# Side-chain replacements in a minibinder against a bacterial acetyltransferase

Our target is a bacterial acetyltransferase.

Target sequence: MSDTGLNSIAITDHGWNNQVDIAASARLADGVRIDLFGNNNHLRIGENTIIQSGLVEIRNHNSSIKIGRDCALTGTFRCRASNTHIRIGDQTTSMMVHITLHEPGAIIIGQDCMLSGDIAMDVSDMHSILDKDTGKRLNPPQNIQIGDHVWLAQGVRVMKGACIGHDSAIGTRALVLGEIPPHSLAVGMPARVIKNNIIWDRKRLPGATEIDEEGG

Starting binder: SEEESKALMKEAKEMAKEIEEYMKANGGKSDEKFEEMLKEFYKFTEKYNSKLDYELISIQIEKILEALDNKK

The predicted pose of the binder on its target:
């Protein structure tokens, strides 16, 4: 007996030794595609996770995309080079995001993150910048690390080497180039911390005026 | 040198194993210590990226991911 709406989804596996572990309770909406072209890859999608639209692609070898349980995601998740890894922790939600690895590396996103729309991440500049005298490449790929309970607002760009600590919030259209400590609000291009010791909430809580009135 | 690369790779594997063991003992929770350990691992592997074997580093990363994904 099949309860596998997943079989009606465009899943393409042209490689060998690929491991595809999609929980039976996961839901992939119509039009979501899963494409595996290389070998020795691992795709995992956890229980109750919903992918509302987009693409999951592993184009090369020795790579993984691992999405936790209870996620609600829209976007493209693309491992384009060999030795590339995407991890999205449990309960993370996204509107349209574009997570791509064009060179070896990893993008690790924690649990219960809130990712808005028009967000892009890559570990690579895709092309080489070299020191004129030594020939040494100056811009190799650099991994991206995002902790638990991080809020990325609309249009945020997370560049190679970014490290965003847990419980931080990144303002609309910010460009994150480096390290943002935990519990920080960062904004701008390039993103700079403008307030520390913060927490954020998915709920729209009463405004400061209600809090200041001591009655509310 | 080949000897230098082997020593660096050994150090990278030890760092990754420490992270894996911490996550297993911590029940797979990402916390500030995990974030710092992972950041230090990335700094090391990025500093020596031309001397390290990407496939072997990728294996270490996958072990870290397994410790995160299904441990409670």
């Amino acid at each position: 007996m099949s309860d596998t709406g997943l079989n009606s989804i465009a899943i393409t596996d042209h490689g060998w030794n690929n491991q595809v572990d999609i929980a039976a309770s996961a839901r992939l909406a119509d039009g979501v595609r899963i494409d595996l072209f290389g070998n020795n890859n691992h795709l995992r999608i956890g229980e109750n996770t919903i992918i509302q639209s987009g693409l999951v692609e592993i184009r090369n070898h020795n790579s993984s995309i691992k999405i936790g349980r209870d996620c609600a995601l829209t976007g493209t998740f693309r491992c384009r080079a060999s030795n590339t890894h995407i991890r999205i922790g449990d309960q993370t939600t996204s509107m349209m995001v574009h997570i791509t690895l064009h060179e070896p590396g990893a993008i690790i996103i924690g649990q219960d993150c809130m990712l808005s729309g028009d967000i892009a991440m890559d570990v690579s500049d895709m092309h080489s910048i070299l020191d004129k005298d030594t020939g040494k490449r100056l811009n190799p790929p650099q991994n991206i690390q995002i902790g638990d309970h991080v809020w990325l607002a609309q249009g945020v760009r997370v560049m190679k080497g970014a490290c965003i600590g847990h419980d931080s919030a990144i303002g609309t259209r910010a460009l994150v180039l480096g390290e943002i400590p935990p519990h920080s609000l960062a904004v701008g291009m390039p993103a700079r911390v403008i307030k520390n010791n913060i927490i954020w909430d998915r709920k729209r809580l009463p405004g400061a005026t209600e809090i200041d009135e001591e009655g509310g | 040198s080949e000897e230098e690369s082997k020593a660096l790779m050994k150090e990278a594997k030890e760092m990754a194993k420490e992270i894996e063991e911490y996550m297993k003992a911590n029940g797979g929770k990402s916390d500030e210590k995990f974030e710092e350990m992972l950041k230090e691992f990335y700094k090391f592997t990025e500093k020596y990226n031309s001397k390290l074997d990407y496939e072997l580093i990728s294996i270490q990363i996958e072990k870290i991911l397994e410790a995160l994904d299904n441990k409670k």

Every structure and effect here is a model's prediction, untested by experiment.

## S58H

We begin with S58H in the binder's third helix, and the predicted effect is strongly negative. S58 lies against target N83 and hydrogen-bonds to H85 and the backbone of N62. The mutant cannot be placed reliably on the target, perhaps because a ring is too bulky for this small polar site. The starting design remains our reference, the best design so far.

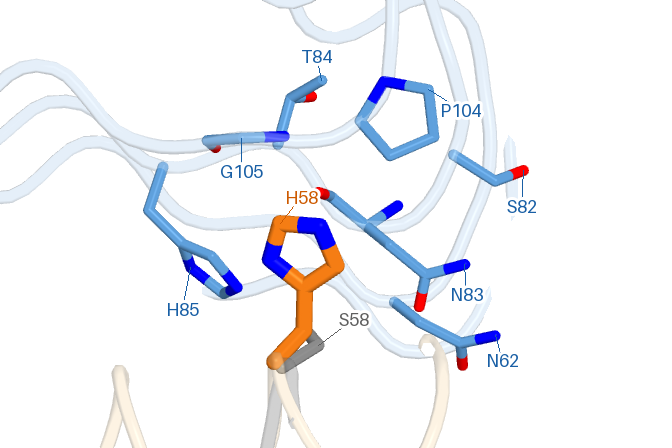
S58H laid onto the reference pose, with the old side chain gray, the new one orange and target residues, including N62, N83 and H85, blue. The close-ups each come from a single predicted structure, whose polar contacts are dashed; the text goes by what most predictions agree on, which may be fewer bonds.

## L38F

In the second helix, L38F is expected to hurt. Leucine rests against target Q145; phenylalanine keeps that contact and reaches I108 too. But binder I61 loses touch with target A106, so the larger ring may gain locally while disturbing the fit nearby. We keep leucine.

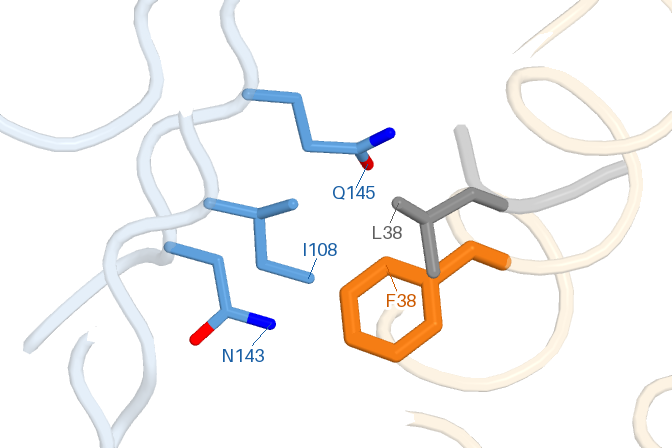
L38F beside target I108, N143 and Q145.

## E62D

E62D has a large negative predicted effect. In the reference, E62 on the third helix forms a salt bridge with target K66, whereas the mutant has no dependable binding arrangement. Notice that aspartate has the same charge and is just one carbon shorter, which suggests that reach matters here. Glutamate stays.

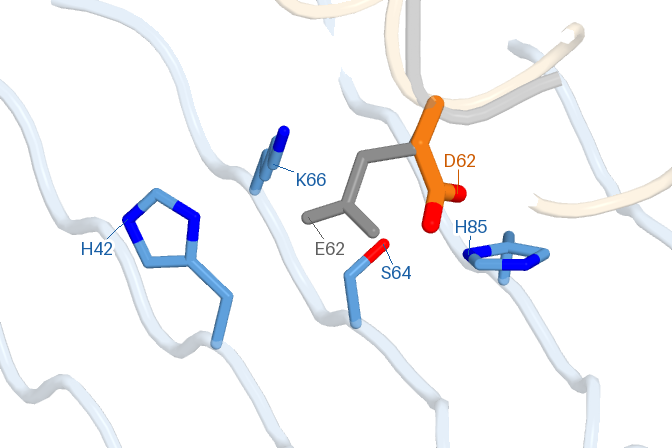
E62D superimposed on the reference pose, near target H42, S64, K66 and H85.

## L65D

One turn along, we expect L65D to hurt badly. Leucine nestles against target H85, R87 and I108, and with aspartate the binder's placement becomes uncertain. A nearby arginine might seem to invite an acid, but this patch probably needs nonpolar packing more. The reference stands.

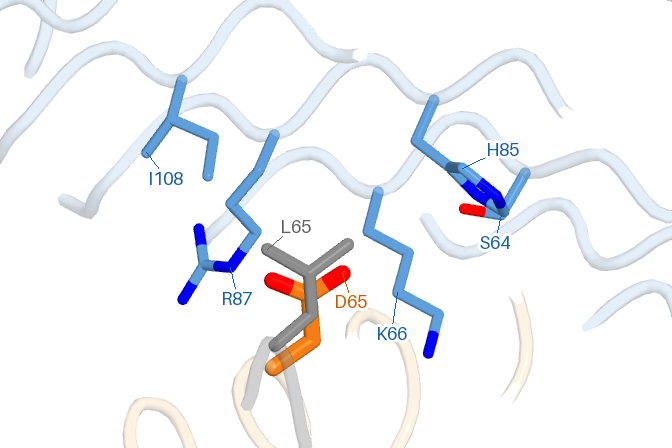
L65D among target H85, R87 and I108.

## E55T

The predicted effect of E55T is neutral. Either residue, early in the third helix, only grazes target N62 and N83, which may explain the tolerance. Elsewhere, binder E62 gains contacts with target H42 and K66, while binder L65 loses target H85. We leave this replacement behind.

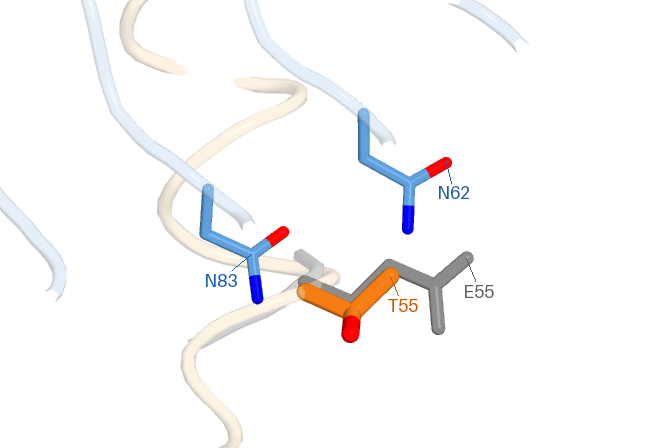
E55T near target N62 and N83.

## I61H

For I61H, the prediction is sharply negative. Isoleucine, midway along the third helix, sits against target H85 and A106; the mutant yields no trustworthy complex. A flat, polar ring is presumably a poor substitute for a branched hydrocarbon there, and we retain I61.

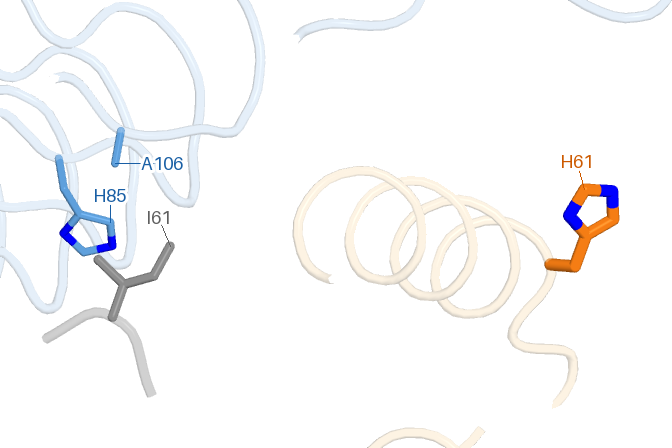
I61H overlaid on the reference pose, with target H85 and A106.

## E46N

Back in the second helix, E46N is expected to help greatly. Both residues lie against target Q142 and hydrogen-bond to the N143 backbone, so the local contacts alone don't explain it.

The gains appear elsewhere: binder S30 and Y54 form hydrogen bonds to target D148 and N143 respectively, and binder L38 reaches target I108. Perhaps the shorter, neutral amide lets the whole binder settle better. This mutant becomes the reference.

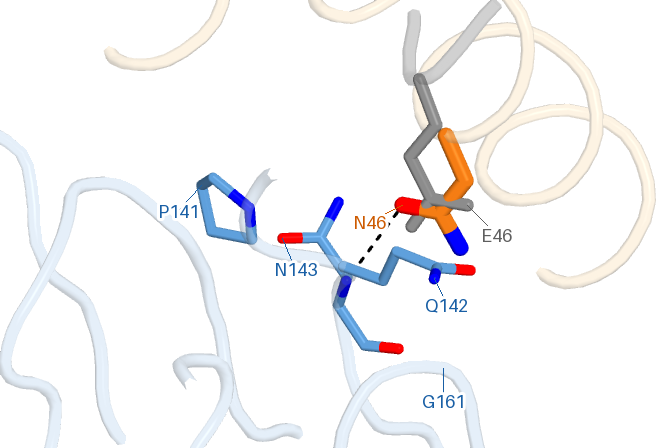
E46N beside target P141, Q142 and N143.

## L65Y

With N46 in place, L65Y has a strongly negative predicted effect. Leucine now contacts target R87 and I108, while the tyrosine mutant finds no convincing position. Since both a small acid and a large aromatic fare poorly, the site seems to prefer a medium-sized aliphatic group. L65 stays.

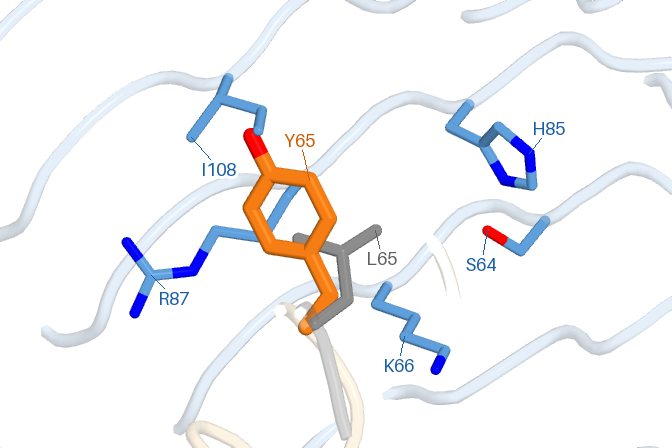
L65Y laid onto the reference pose, near target H85, R87 and I108.

## E35N

E35N, early in the second helix, is expected to hurt considerably. Glutamate lies along target G165 and H166 and hydrogen-bonds to the H166 backbone. Asparagine keeps only the bond from its own backbone to target Q145, probably being too short to engage that loop. We keep E35.

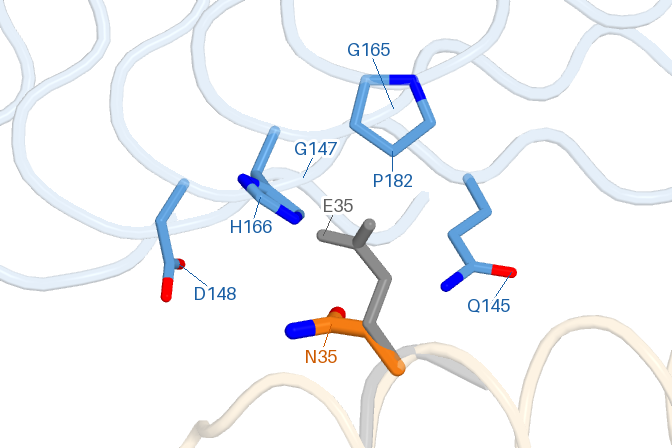
E35N with target Q145, G165 and H166.

## E66D

We expect little change from E66D. In the third helix, either acid forms salt bridges with target R44 and K66, although some contacts shift around binder E35 and E62. Compare position 62, where the same shortening is costly: here the charge apparently still reaches its partners. The reference keeps E66.

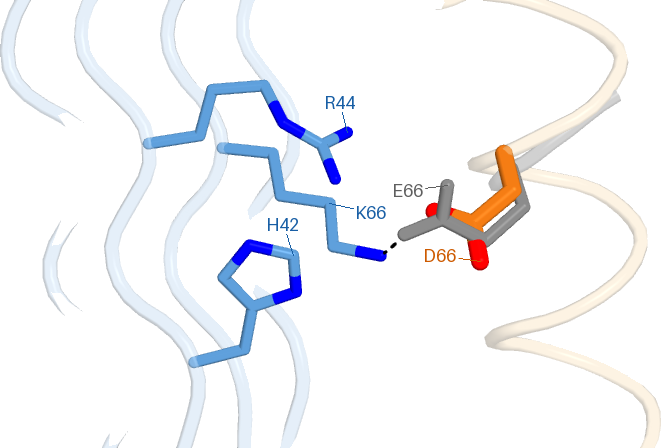
E66D facing target H42, R44 and K66.

## N46L

The predicted effect of N46L is heavily negative. Leucine still touches target Q142 but loses the hydrogen bond to the N143 backbone. Further away, binder S30 lets go of target D148, and binder E35 loses target G165 and its bond to H166. Leucine and asparagine are similar in size, so shortness alone seems insufficient; a polar group probably matters too. N46 stays.

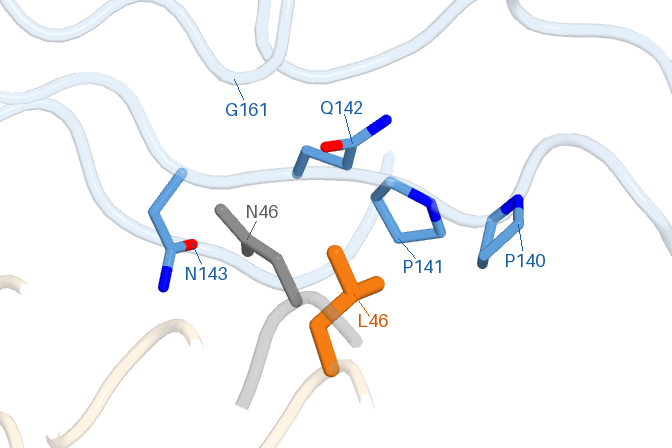
N46L beside target P141, Q142 and N143.

## Y42F

Y42F, in the middle of the second helix, is expected to help. Phenylalanine preserves tyrosine's packing against target N143, I144 and Q145 and adds I108. Binder N46 gains further hydrogen bonding to target N143, and binder K71 no longer sits near the like charge of target R87, though binder E35 loses target G165.

Removing the hydroxyl may let the ring sit more comfortably against the isoleucines. Our reference now carries E46N and Y42F.

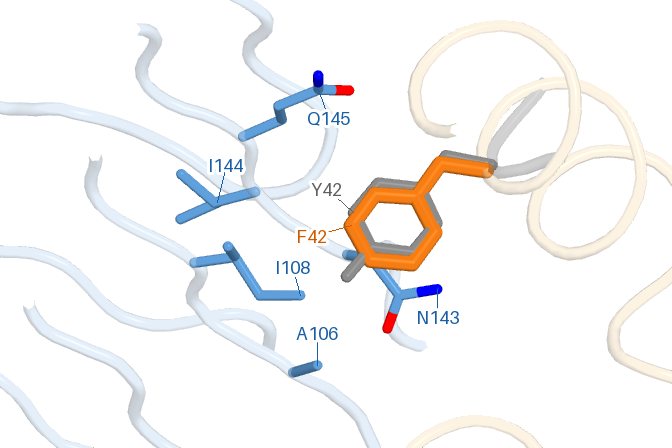
Y42F among target I108, N143, I144 and Q145.

## K39Q

K39Q makes essentially no predicted difference. This second-helix position keeps its backbone hydrogen bond to target Q145 and its contact with C163. The salt bridge to target E179 becomes a hydrogen bond, which appears to be an adequate substitute. We stay with lysine.

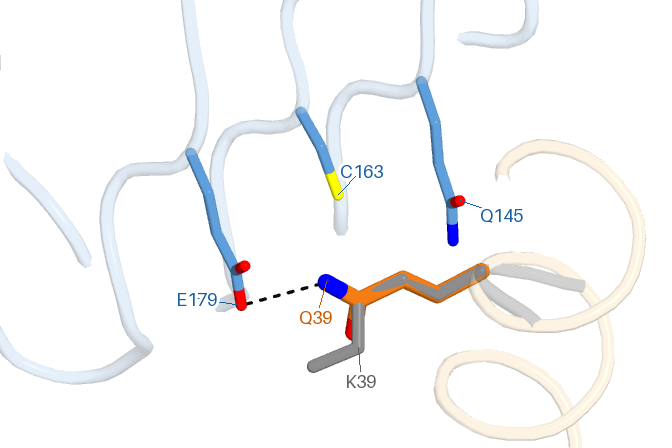
K39Q with target Q145, C163 and E179.

## T45N

T45N is expected neither to help nor to hurt. Threonine, in the second helix, hydrogen-bonds to target N143, which asparagine merely brushes. That bond seems dispensable, possibly because other binder residues also hold N143. The reference is unchanged.

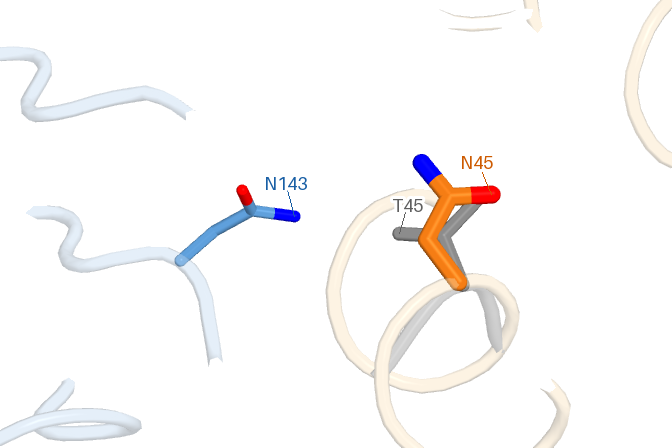
T45N next to target N143.

## Y54Q

For Y54Q, the predicted effect is about neutral. Glutamine, early in the third helix, still leans on target P104 but lacks tyrosine's hydrogen bond to N143. Meanwhile, binder S58 regains its bond to the target N62 backbone, and binder F42 loses target I144. These changes may offset one another, and we retain Y54.

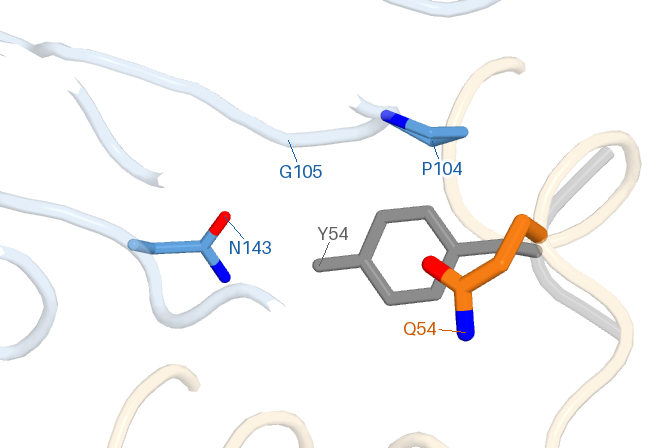
Y54Q near target P104, G105 and N143.

## E46N with Y42F: what the target wants

The best design overall combines E46N and Y42F. Relative to the start, the predicted effect is strongly positive, and the interface is modelled with confidence.

Final binder: SEEESKALMKEAKEMAKEIEEYMKANGGKSDEKFEEMLKEFFKFTNKYNSKLDYELISIQIEKILEALDNKK

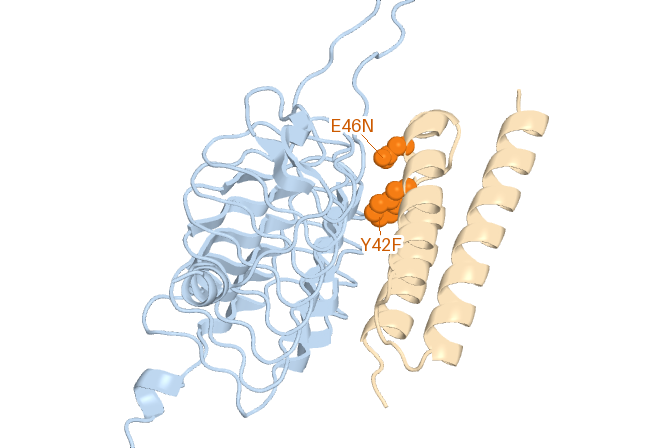
The whole final complex, with the target pale blue, the binder pale orange and the Y42F and E46N side chains as orange spheres.

So what do the predictions favor? Along the binder's second helix, they favor phenylalanine at 42, against target I108 and I144, and a short amide at 46 that hydrogen-bonds to target N143. Leucine suits 38, and a long glutamate at 35 reaches target H166.

Along the third helix, they favor a small polar serine at 58 and aliphatic side chains at 61 and 65, covering target H85, A106, R87 and I108. Acids meet the target's positive charges: full-length glutamate at 62, and either acid at 66. Binder D69 also pairs with target R44 and R87, though no mutant tests it. Binder positions 39, 45, 54 and 55 tolerate the polar replacements tried.

For predicted binding, the things to avoid are rings at 38, 58, 61 and 65, an acid at 65, shorter side chains at 35 and 62, and a nonpolar residue at 46.